The site on this target, a PqqD family protein from Methylomarinovum, poses a mixed chemical problem. Tyrosine-rich strands offer aromatic surface and backbone groups, the neighbouring loops are acidic, and a helix sets hydrophobic residues near charges of both signs. An antibody Fv has to accommodate all of these at once. The structures and binding effects described here are computed, and none has been measured.

Target sequence: MNRQQRYHIPDYVLFQQLENETVLLNLEDGYYYGLDDLGTRIWQMLKQGDSLGECLEWILENYEVSPEQAEKDLEALIRHMTEKGLIEPAGS

Starting Fv: VH: QVKLVESGGGVVQPGRSLRLSCEASGFTYNLNPMHWVRQAPGKGLEWVAVITFVGEKKYYADSVKGRFTISRDNSKNTVFMQMDSLRAEDTAVYYCHRIDYYFLRTFYYWGQGTLVTVSS VL: DIQMTQSPSTLSASVGDRVTITCRASQSIIDDLAWYQQKAGKAPKLLIYKGTSLESGVPSRFSGSGSETDFTLTISSLQPDDVATYYCQQHRSKSLTFGQGTKVEIK

Backbone model:
């Protein structure tokens, strides 16, 4: 994992609060992507310009998880969001 | 309770029309894309059409393009498929089908299906 | 459209046998693949999502493997209740496409 990696949020991706749920709306594919509490926080950190390393540190401070499992879980989330066009790598 | 319910199937002659309905209930997001998928007797599953809510984009399988029109009424949480110029090969059970994404989980929903029989 | 090539079309095996069914996508679908079981007169029932993840309530003898273009559904020990037709589905593109189906029978 590149801990220095940062991400951009595409203009077609909107963050919305729908009743009791937090979602991302992808205007390009027309899907809502629901977020749990972890996903919401990581999304907001990425939107603010935080690096993967900073996201990982936040996970380790707020969840009972090994560093190896936290890195695996963060990588899975980032891969999912990237593959669905919800985030893009910054500094290419 | 999440539920998809199709209606509007029946027996019709070739060249006639039918309108199918799919009512969605219990979903947190009523705004996700909705698909129609059909299955001819004894055959496999065939995707037919999709409508998105956002942008109201519509896509069709080549086998139905120009004859079928998908639409929606968001006030009733209902998706429709107008089927014109029906042919014997359109005989099938028609399912409405939906895929939702939540965090790292994917959810797949199917209705019970509605039978369309096109026969002389 | 993304084509899904599923094999075999029919499969006959004994109770207790290991059964494998394959799907190949015409281009990468990453992990946007589901496996379904369908019994006569019913809508498809989800077995596996994201290529490898077992749906809740599905027996652990079912497993999925693969990614990108090549995917496999495995039944580690075939049971009579597993007599059904099985389908893969890709949902990477806006047009969902299905494999042709595999009818599984007991000898």
């Amino acid at each position: 994992m590149n801990r220095q990696q940062r991400y951009h949020i595409p203009d077609y991706v909107l963050f919305q609060q729908l009743e009791n749920e937090t979602v991302l709306l992808n205007l390009e594919d027309g899907y809502y992507y629901g977020l749990d509490d972890l996903g919401t926080r990581i999304w907001q950190m990425l939107k603010q310009g935080d690096s993967l390393g900073e996201c990982l540190e936040w996970i380790l401070e707020n969840y009972e998880v090994s560093p190896e499992q936290a890195e695996k879980d963060l990588e899975a989330l980032i891969r999912h969001m990237t593959e669905k066009g919800l985030i893009e790598p910054a500094g290419s | 309770q999440v539920k998809l319910v199709e209606s509007g199937g029946g027996v019709v002659q070739p060249g006639r029309s039918l309108r199918l309905s799919c009512e969605a209930s219990g979903f947190t997001y009523n705004l996700n894309p909705m698909h129609w998928v059909r299955q001819a007797p004894g055959k496999g599953l065939e995707w037919v059409a999709v409508i998105t809510f956002v942008g109201e984009k519509k896509y069709y399988a080549d086998s139905v393009k120009g004859r079928f029109t998908i639409s929606r009424d968001n006030s009733k949480n209902t998706v429709f498929m107008q089927m014109d110029s029906l042919r014997a090969e359109d005989t099938a059970v028609y399912y409405c089908h939906r895929i939702d994404y939540y965090f790292l989980r994917t959810f797949y929903y199917w209705g019970q299906g509605t039978l369309v029989t096109v026969s002389s | 459209d993304i084509q899904m090539t599923q094999s075999p079309s029919t499969l006959s095996a004994s109770v207790g046998d290991r059964v494998t069914i394959t799907c190949r996508a015409s281009q990468s679908i990453i992990d946007d693949l589901a496996w379904y079981q369908q019994k006569a007169g019913k809508a498809p029932k989800l077995l596996i999502y994201k290529g490898t993840s077992l749906e809740s309530g599905v027996p652990s003898r079912f497993s999925g493997s693969g990614s990108e273009t090549d995917f496999t559904l495995t039944i580690s020990s075939l049971q009579p209740d597993d007599v059904a037709t099985y389908y893969c589905q890709q949902h990477r593109s806006k047009s969902l496409t299905f494999g042709q189906g595999t009818k599984v029978e007991i000898k």

Numbering runs sequentially along each chain. Antibody residues are labelled VH or VL, and all others belong to the target. Each variant is built on and compared with the working design, the best so far, which is initially the starting Fv.

What does VH Y29T do in CDR-H1?

Prediction: The modelled interface is about as good as before. VH Tyr29 rests against target Leu18, Val23 and Tyr32 and hydrogen-bonds to Glu21, whereas the short threonine makes no lasting contact. Those interactions appear dispensable, but removing them brings no gain, so tyrosine stays.

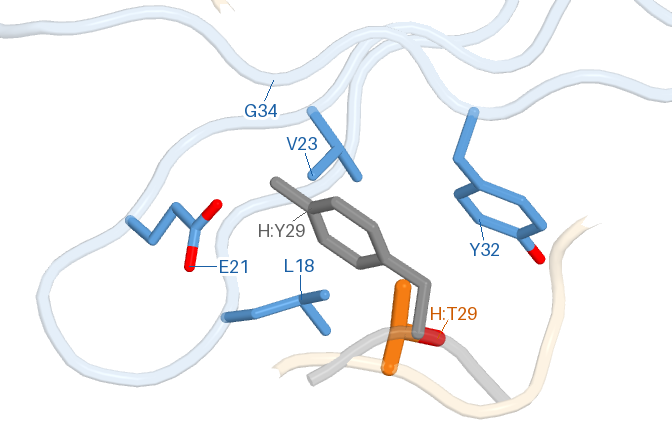
VH Y29T near target Leu18, Glu21, Val23 and Tyr32, with the old side chain gray, the new one orange and target residues blue. Dashes in these pictures mark polar contacts in a single prediction; the text counts only contacts that most of the models share.

And VH Y29F, which keeps the ring without its hydroxyl?

Prediction: Expected binding is essentially unchanged. Phenylalanine still meets target Val23 and Tyr32 and adds Gly34, while giving up Leu18 and the Glu21 hydrogen bond. As with threonine, that bond seems to matter little. The working design stays as it is.

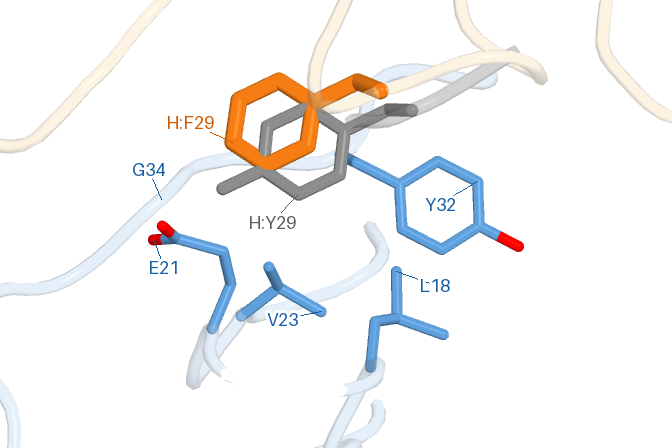
VH Y29F beside target Leu18, Glu21, Val23, Tyr32 and Gly34.

How does VH Y101Q fare in CDR-H3?

Prediction: The modelled interface deteriorates sharply, and the variant cannot be placed reliably on the target. VH Tyr101 lies against target Tyr31, Tyr33 and Lys84, with its backbone hydrogen-bonded to that of Gly34. Glutamine has the same backbone groups, so the likely loss is the broad ring that holds them in position.

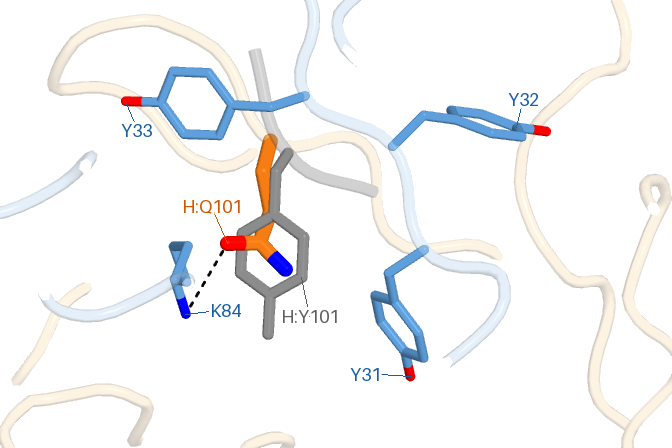
VH Y101Q with target Tyr31, Tyr32, Tyr33 and Lys84.

What happens next door with VH Y102L?

Prediction: This variant is predicted to bind more weakly. VH Tyr102 covers target Gly34, Leu35 and Asp36, where a strand runs into a loop, but leucine reaches only Gly34. A new hydrogen bond from VL Lys94 to the backbone of target Glu28 does not compensate. A flat ring probably covers this stretch better than a branched chain.

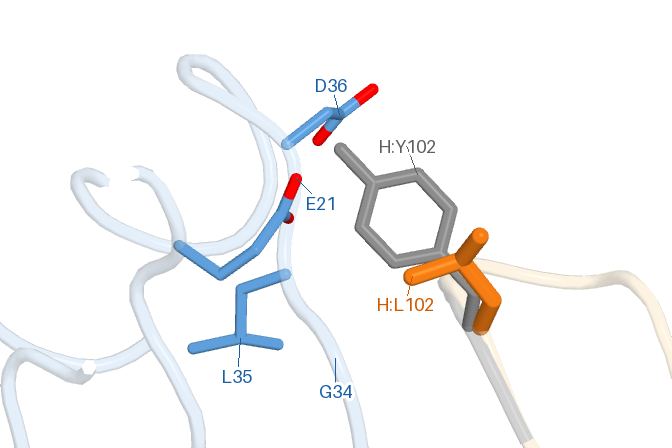
VH Y102L near target Glu21, Gly34, Leu35 and Asp36.

What is the effect of a positive charge from VH Y101K?

Prediction: Computed binding is far weaker, with no dependable docking position. Lysine is too slender to reproduce the ring's contact with target Tyr31 and Tyr33. It might also repel target Lys84, though the result with neutral glutamine suggests that losing tyrosine is damaging enough.

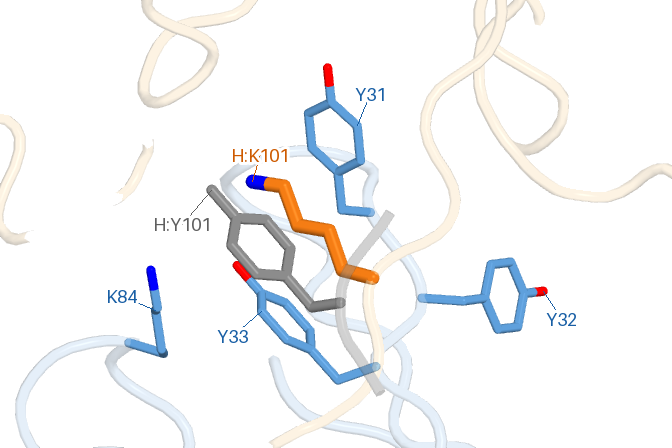
VH Y101K with target Tyr31, Tyr32, Tyr33 and Lys84.

How about VH L31I/Y101H, pairing a leucine isomer with a different ring?

Prediction: The modelled interface deteriorates greatly, and its geometry becomes uncertain. In the working design VH Leu31 touches target Tyr32, while VH Tyr101 bridges strand and helix. Histidine may be too small and polar for that role, which would fit the other replacements there, but the isoleucine's share cannot be separated.

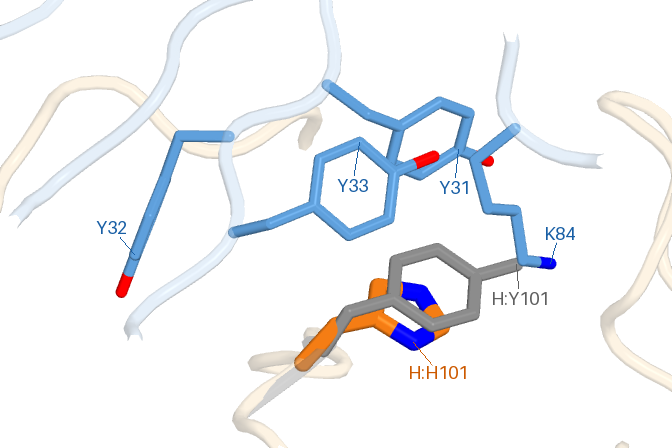
VH Y101H with target Tyr31, Tyr32, Tyr33 and Lys84.

What comes of VH P33M/I99Q, spanning CDR-H1 and CDR-H3?

Prediction: The pair is expected to bind much more weakly, and no trustworthy arrangement emerges. VH Pro33 sits against target Gly30 and Tyr31, and VH Ile99 grazes Tyr31. Longer, more flexible side chains may unsettle the fit around that tyrosine, although either replacement could be responsible.

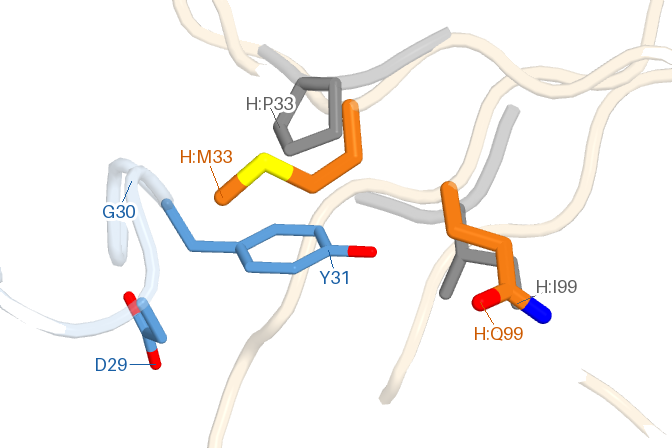
VH P33M/I99Q near target Asp29, Gly30 and Tyr31, with the variant laid onto the earlier design's pose.

What follows from VH F103G, which removes a CDR-H3 side chain?

Prediction: The modelled interface improves, and this becomes the working design. VH Phe103 contacts target Asp36, Gly39 and Leu77, and its backbone hydrogen-bonds to His80 and to the Gly34 backbone. Glycine retains only the Gly34 bond in this model. Lost contacts do not explain a gain, but the ring may be crowded here, or glycine may let the loop adopt a more comfortable backbone shape.

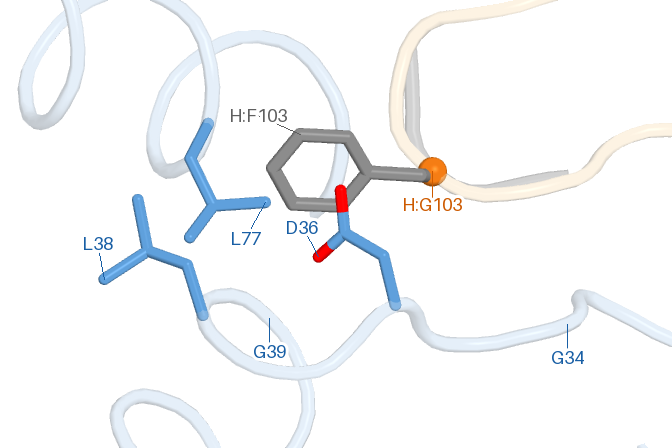
VH F103G among target Gly34, Asp36, Leu38, Gly39 and Leu77.

How does CDR-L1 respond to VL I30Y?

Prediction: The variant is predicted to bind more tightly and is carried forward. Both isoleucine and tyrosine lean on Glu83 of the target helix, so no new partner accounts for the gain. Tyrosine may cover more of the glutamate's carbon chain while offering a polar edge better suited to a charged neighbour.

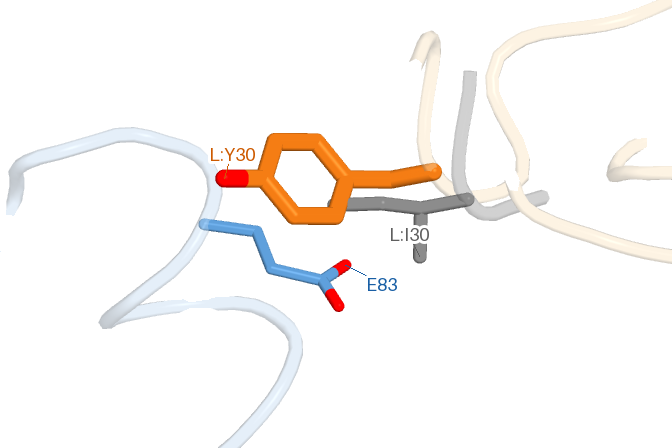
VL I30Y beside target Glu83.

What does swapping amide for carboxylate with VH N32D do?

Prediction: The modelled interface deteriorates, so asparagine is kept. Both residues touch target Tyr32 and hydrogen-bond to its backbone, leaving the difference unexplained by contacts. One possibility is that a charged group pays more to shed water against the strand than a neutral amide does.

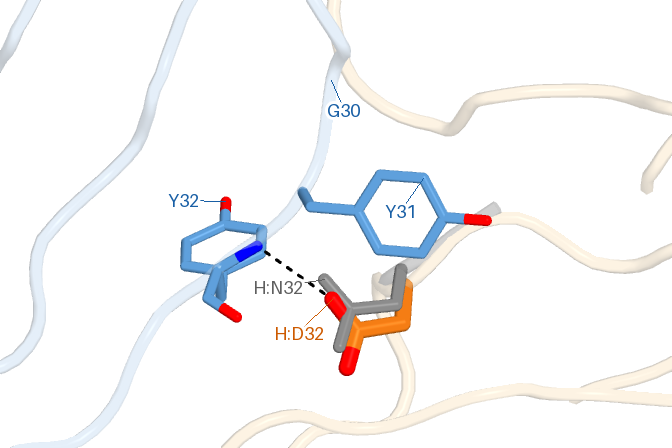
VH N32D next to target Gly30, Tyr31 and Tyr32.

Does VH V54P change anything in CDR-H2?

Prediction: Computed binding stays roughly level, and valine is retained. VH Val54 touches target Leu25. Proline meets Leu27 instead, while VH Phe53 takes over at Leu25. The loop seems able to cover this hydrophobic patch in more than one way.

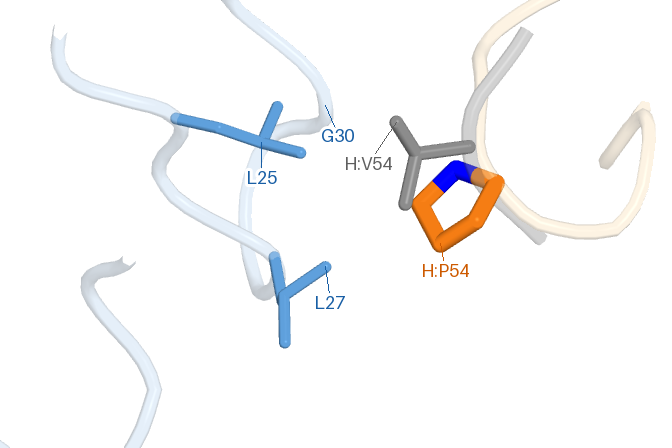
VH V54P near target Leu25, Leu27 and Gly30.

What happens when VH Y102F/VL D32Y alters both chains?

Prediction: The variant is expected to bind far more weakly, and its placement is unreliable. VH Tyr102, which lies over target Gly34, Leu35 and Asp36, loses its hydroxyl. VL Asp32, which forms a salt bridge with target Lys84, gives way to a bulky neutral ring. The second change looks more disruptive chemically, but this pair cannot apportion the effect.

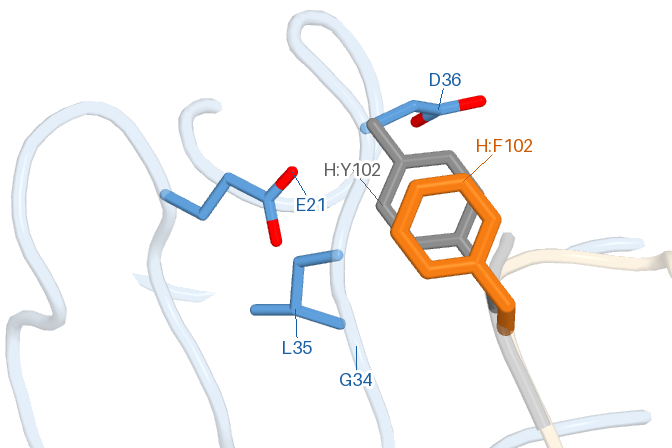
VH Y102F near target Glu21, Gly34, Leu35 and Asp36, with the variant laid onto the earlier design's pose.

What about VH N30S in CDR-H1?

Prediction: The modelled interface neither improves nor deteriorates appreciably. Asparagine and serine both lack a persistent target contact, which may explain the tolerance. VH Tyr29 picks up a hydrogen bond to the backbone of target Gly34 without evident benefit, and the replacement is not adopted.

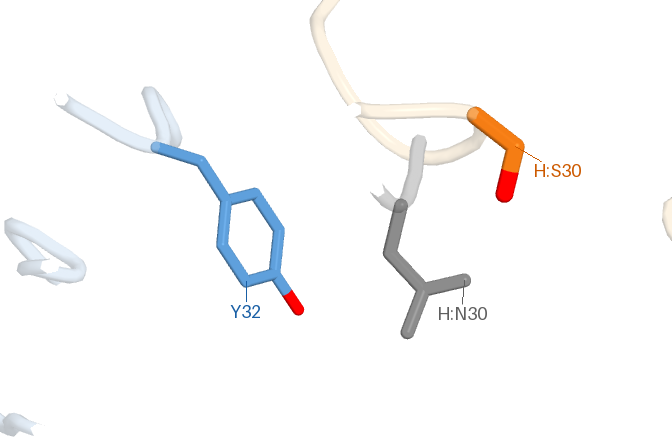
VH N30S near target Tyr32.

How does VL D32Q, from acid to longer amide, turn out?

Prediction: Binding is predicted to weaken. The salt bridge to target Lys84 becomes an ordinary hydrogen bond, and VL Arg92 loses its bond to the backbone of target Glu83. VH Thr52 gains contact with target Gly30, but not enough to offset this. The aspartate's charge probably both attracts the lysine and eases its closeness to the positive VL Arg92.

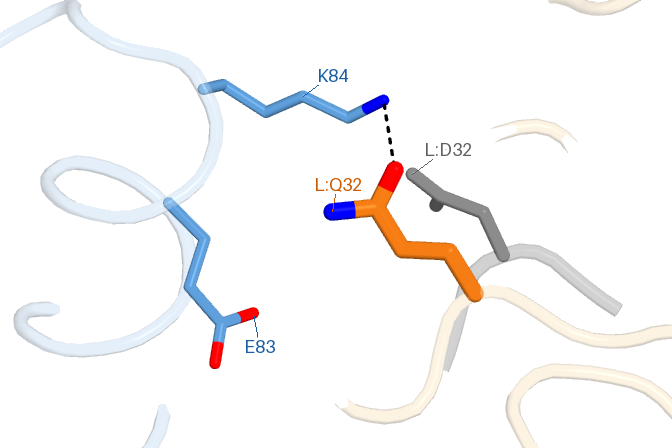
VL D32Q beside target Glu83 and Lys84.

What does VH L31D/T52I do across CDR-H1 and CDR-H2?

Prediction: The modelled interface improves, and both replacements enter the working design. VH Leu31 by now only brushes target Tyr32, whereas aspartate settles against it. VH Thr52 skims target Asp29, and isoleucine skims both Asp29 and Gly30. Nearby, VH Tyr29 hydrogen-bonds to the target Gly34 backbone and VH Val54 gains contact with Gly30. The loops may sit more snugly overall, but neither replacement can be credited alone.

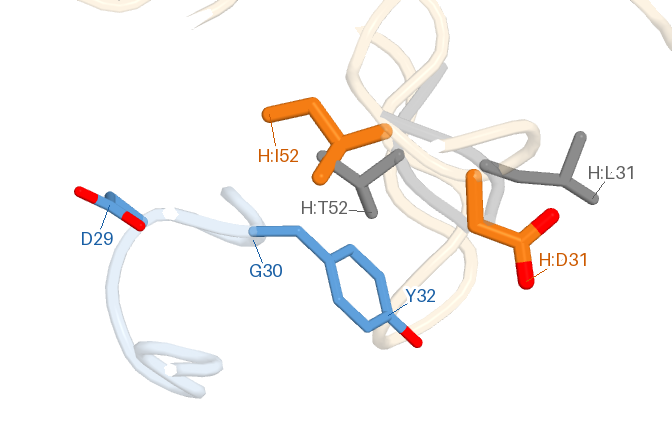
VH L31D/T52I with target Asp29, Gly30 and Tyr32.

What results from VH Y102G/VL R92W, which removes a ring from CDR-H3 and adds one to CDR-L3?

Prediction: Expected binding drops steeply. Glycine keeps only a faint contact with target Gly34, leaving Leu35 and Asp36 uncovered. Tryptophan removes a positive charge near target Lys84 and leans on Glu83, but gives up arginine's hydrogen bond to that residue's backbone. VH Tyr101 gains contact with target His80 as VH Leu104 loses it, and VH Tyr29 loses its Gly34 bond. Reduced coverage echoes the leucine variant at VH 102, though both replacements may contribute.

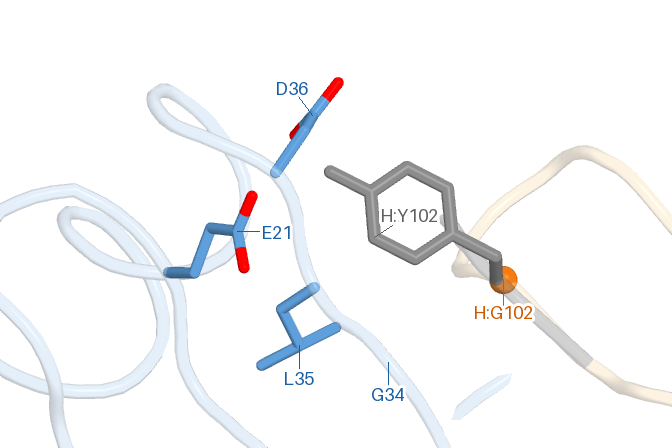
VH Y102G near target Glu21, Gly34, Leu35 and Asp36.

And how does VH P33M/K57S fare?

Prediction: The modelled interface deteriorates severely. Methionine touches target Gly30 as well as Tyr31, where proline here meets only Tyr31, and serine gives up lysine's slight contact with target Glu28. VH Asn32 loses its bond to the target Tyr32 backbone, VH Val54 leaves Gly30, and VH Tyr29 trades its Gly34 hydrogen bond for simple contact. VL Lys94 newly touches target Asp29. Proline may hold CDR-H1 in shape, which would fit both methionine variants, but neither tests it alone.

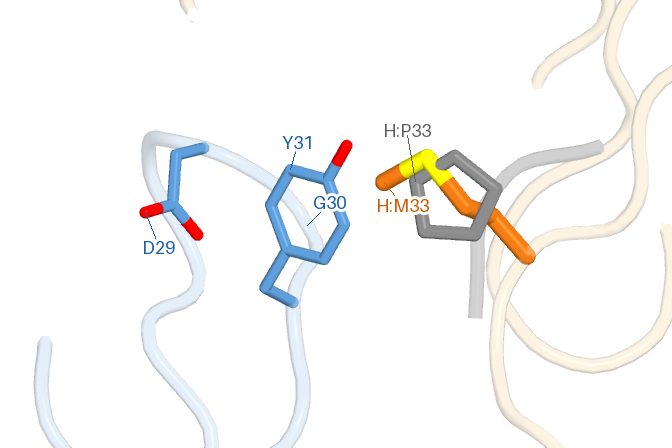
VH P33M near target Asp29, Gly30 and Tyr31.

The best design overall carries VH L31D/T52I/F103G and VL I30Y. It is predicted to bind far more tightly than the starting Fv, and its interface is modelled with confidence.

Final Fv: VH: QVKLVESGGGVVQPGRSLRLSCEASGFTYNDNPMHWVRQAPGKGLEWVAVIIFVGEKKYYADSVKGRFTISRDNSKNTVFMQMDSLRAEDTAVYYCHRIDYYGLRTFYYWGQGTLVTVSS VL: DIQMTQSPSTLSASVGDRVTITCRASQSIYDDLAWYQQKAGKAPKLLIYKGTSLESGVPSRFSGSGSETDFTLTISSLQPDDVATYYCQQHRSKSLTFGQGTKVEIK

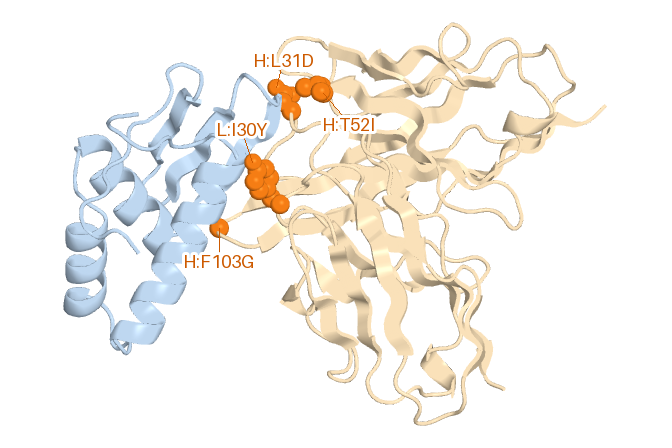
The whole final complex, with the target pale blue, the binder pale orange and side chains that differ from the start as orange spheres.

For this target, the predictions favor a CDR-H3 that pairs with the backbone of target Gly34 through VH 101 and 103. VH 101 wants tyrosine against target Tyr31, Tyr33 and Lys84, and VH 102 does best with tyrosine over Gly34, Leu35 and Asp36. Glycine is preferred to phenylalanine at VH 103, and in the final model its backbone also bonds to target His80. VH Leu104, never varied, supplies hydrophobic contact with target Ala76, Leu77 and His80.

Along the strand, the models favor a neutral amide at VH 32 and support keeping VH Pro33, with VH Asp31 and Ile52 helpful as a pair. At the helix, they favor a negative charge at VL 32 for target Lys84 and tyrosine at VL 30 for target Glu83. VH 29, 30 and 54 tolerate the replacements tried. The changes to avoid are smaller or non-aromatic side chains at VH 101 and 102, a carboxylate at VH 32, and loss of the VL Asp32 salt bridge.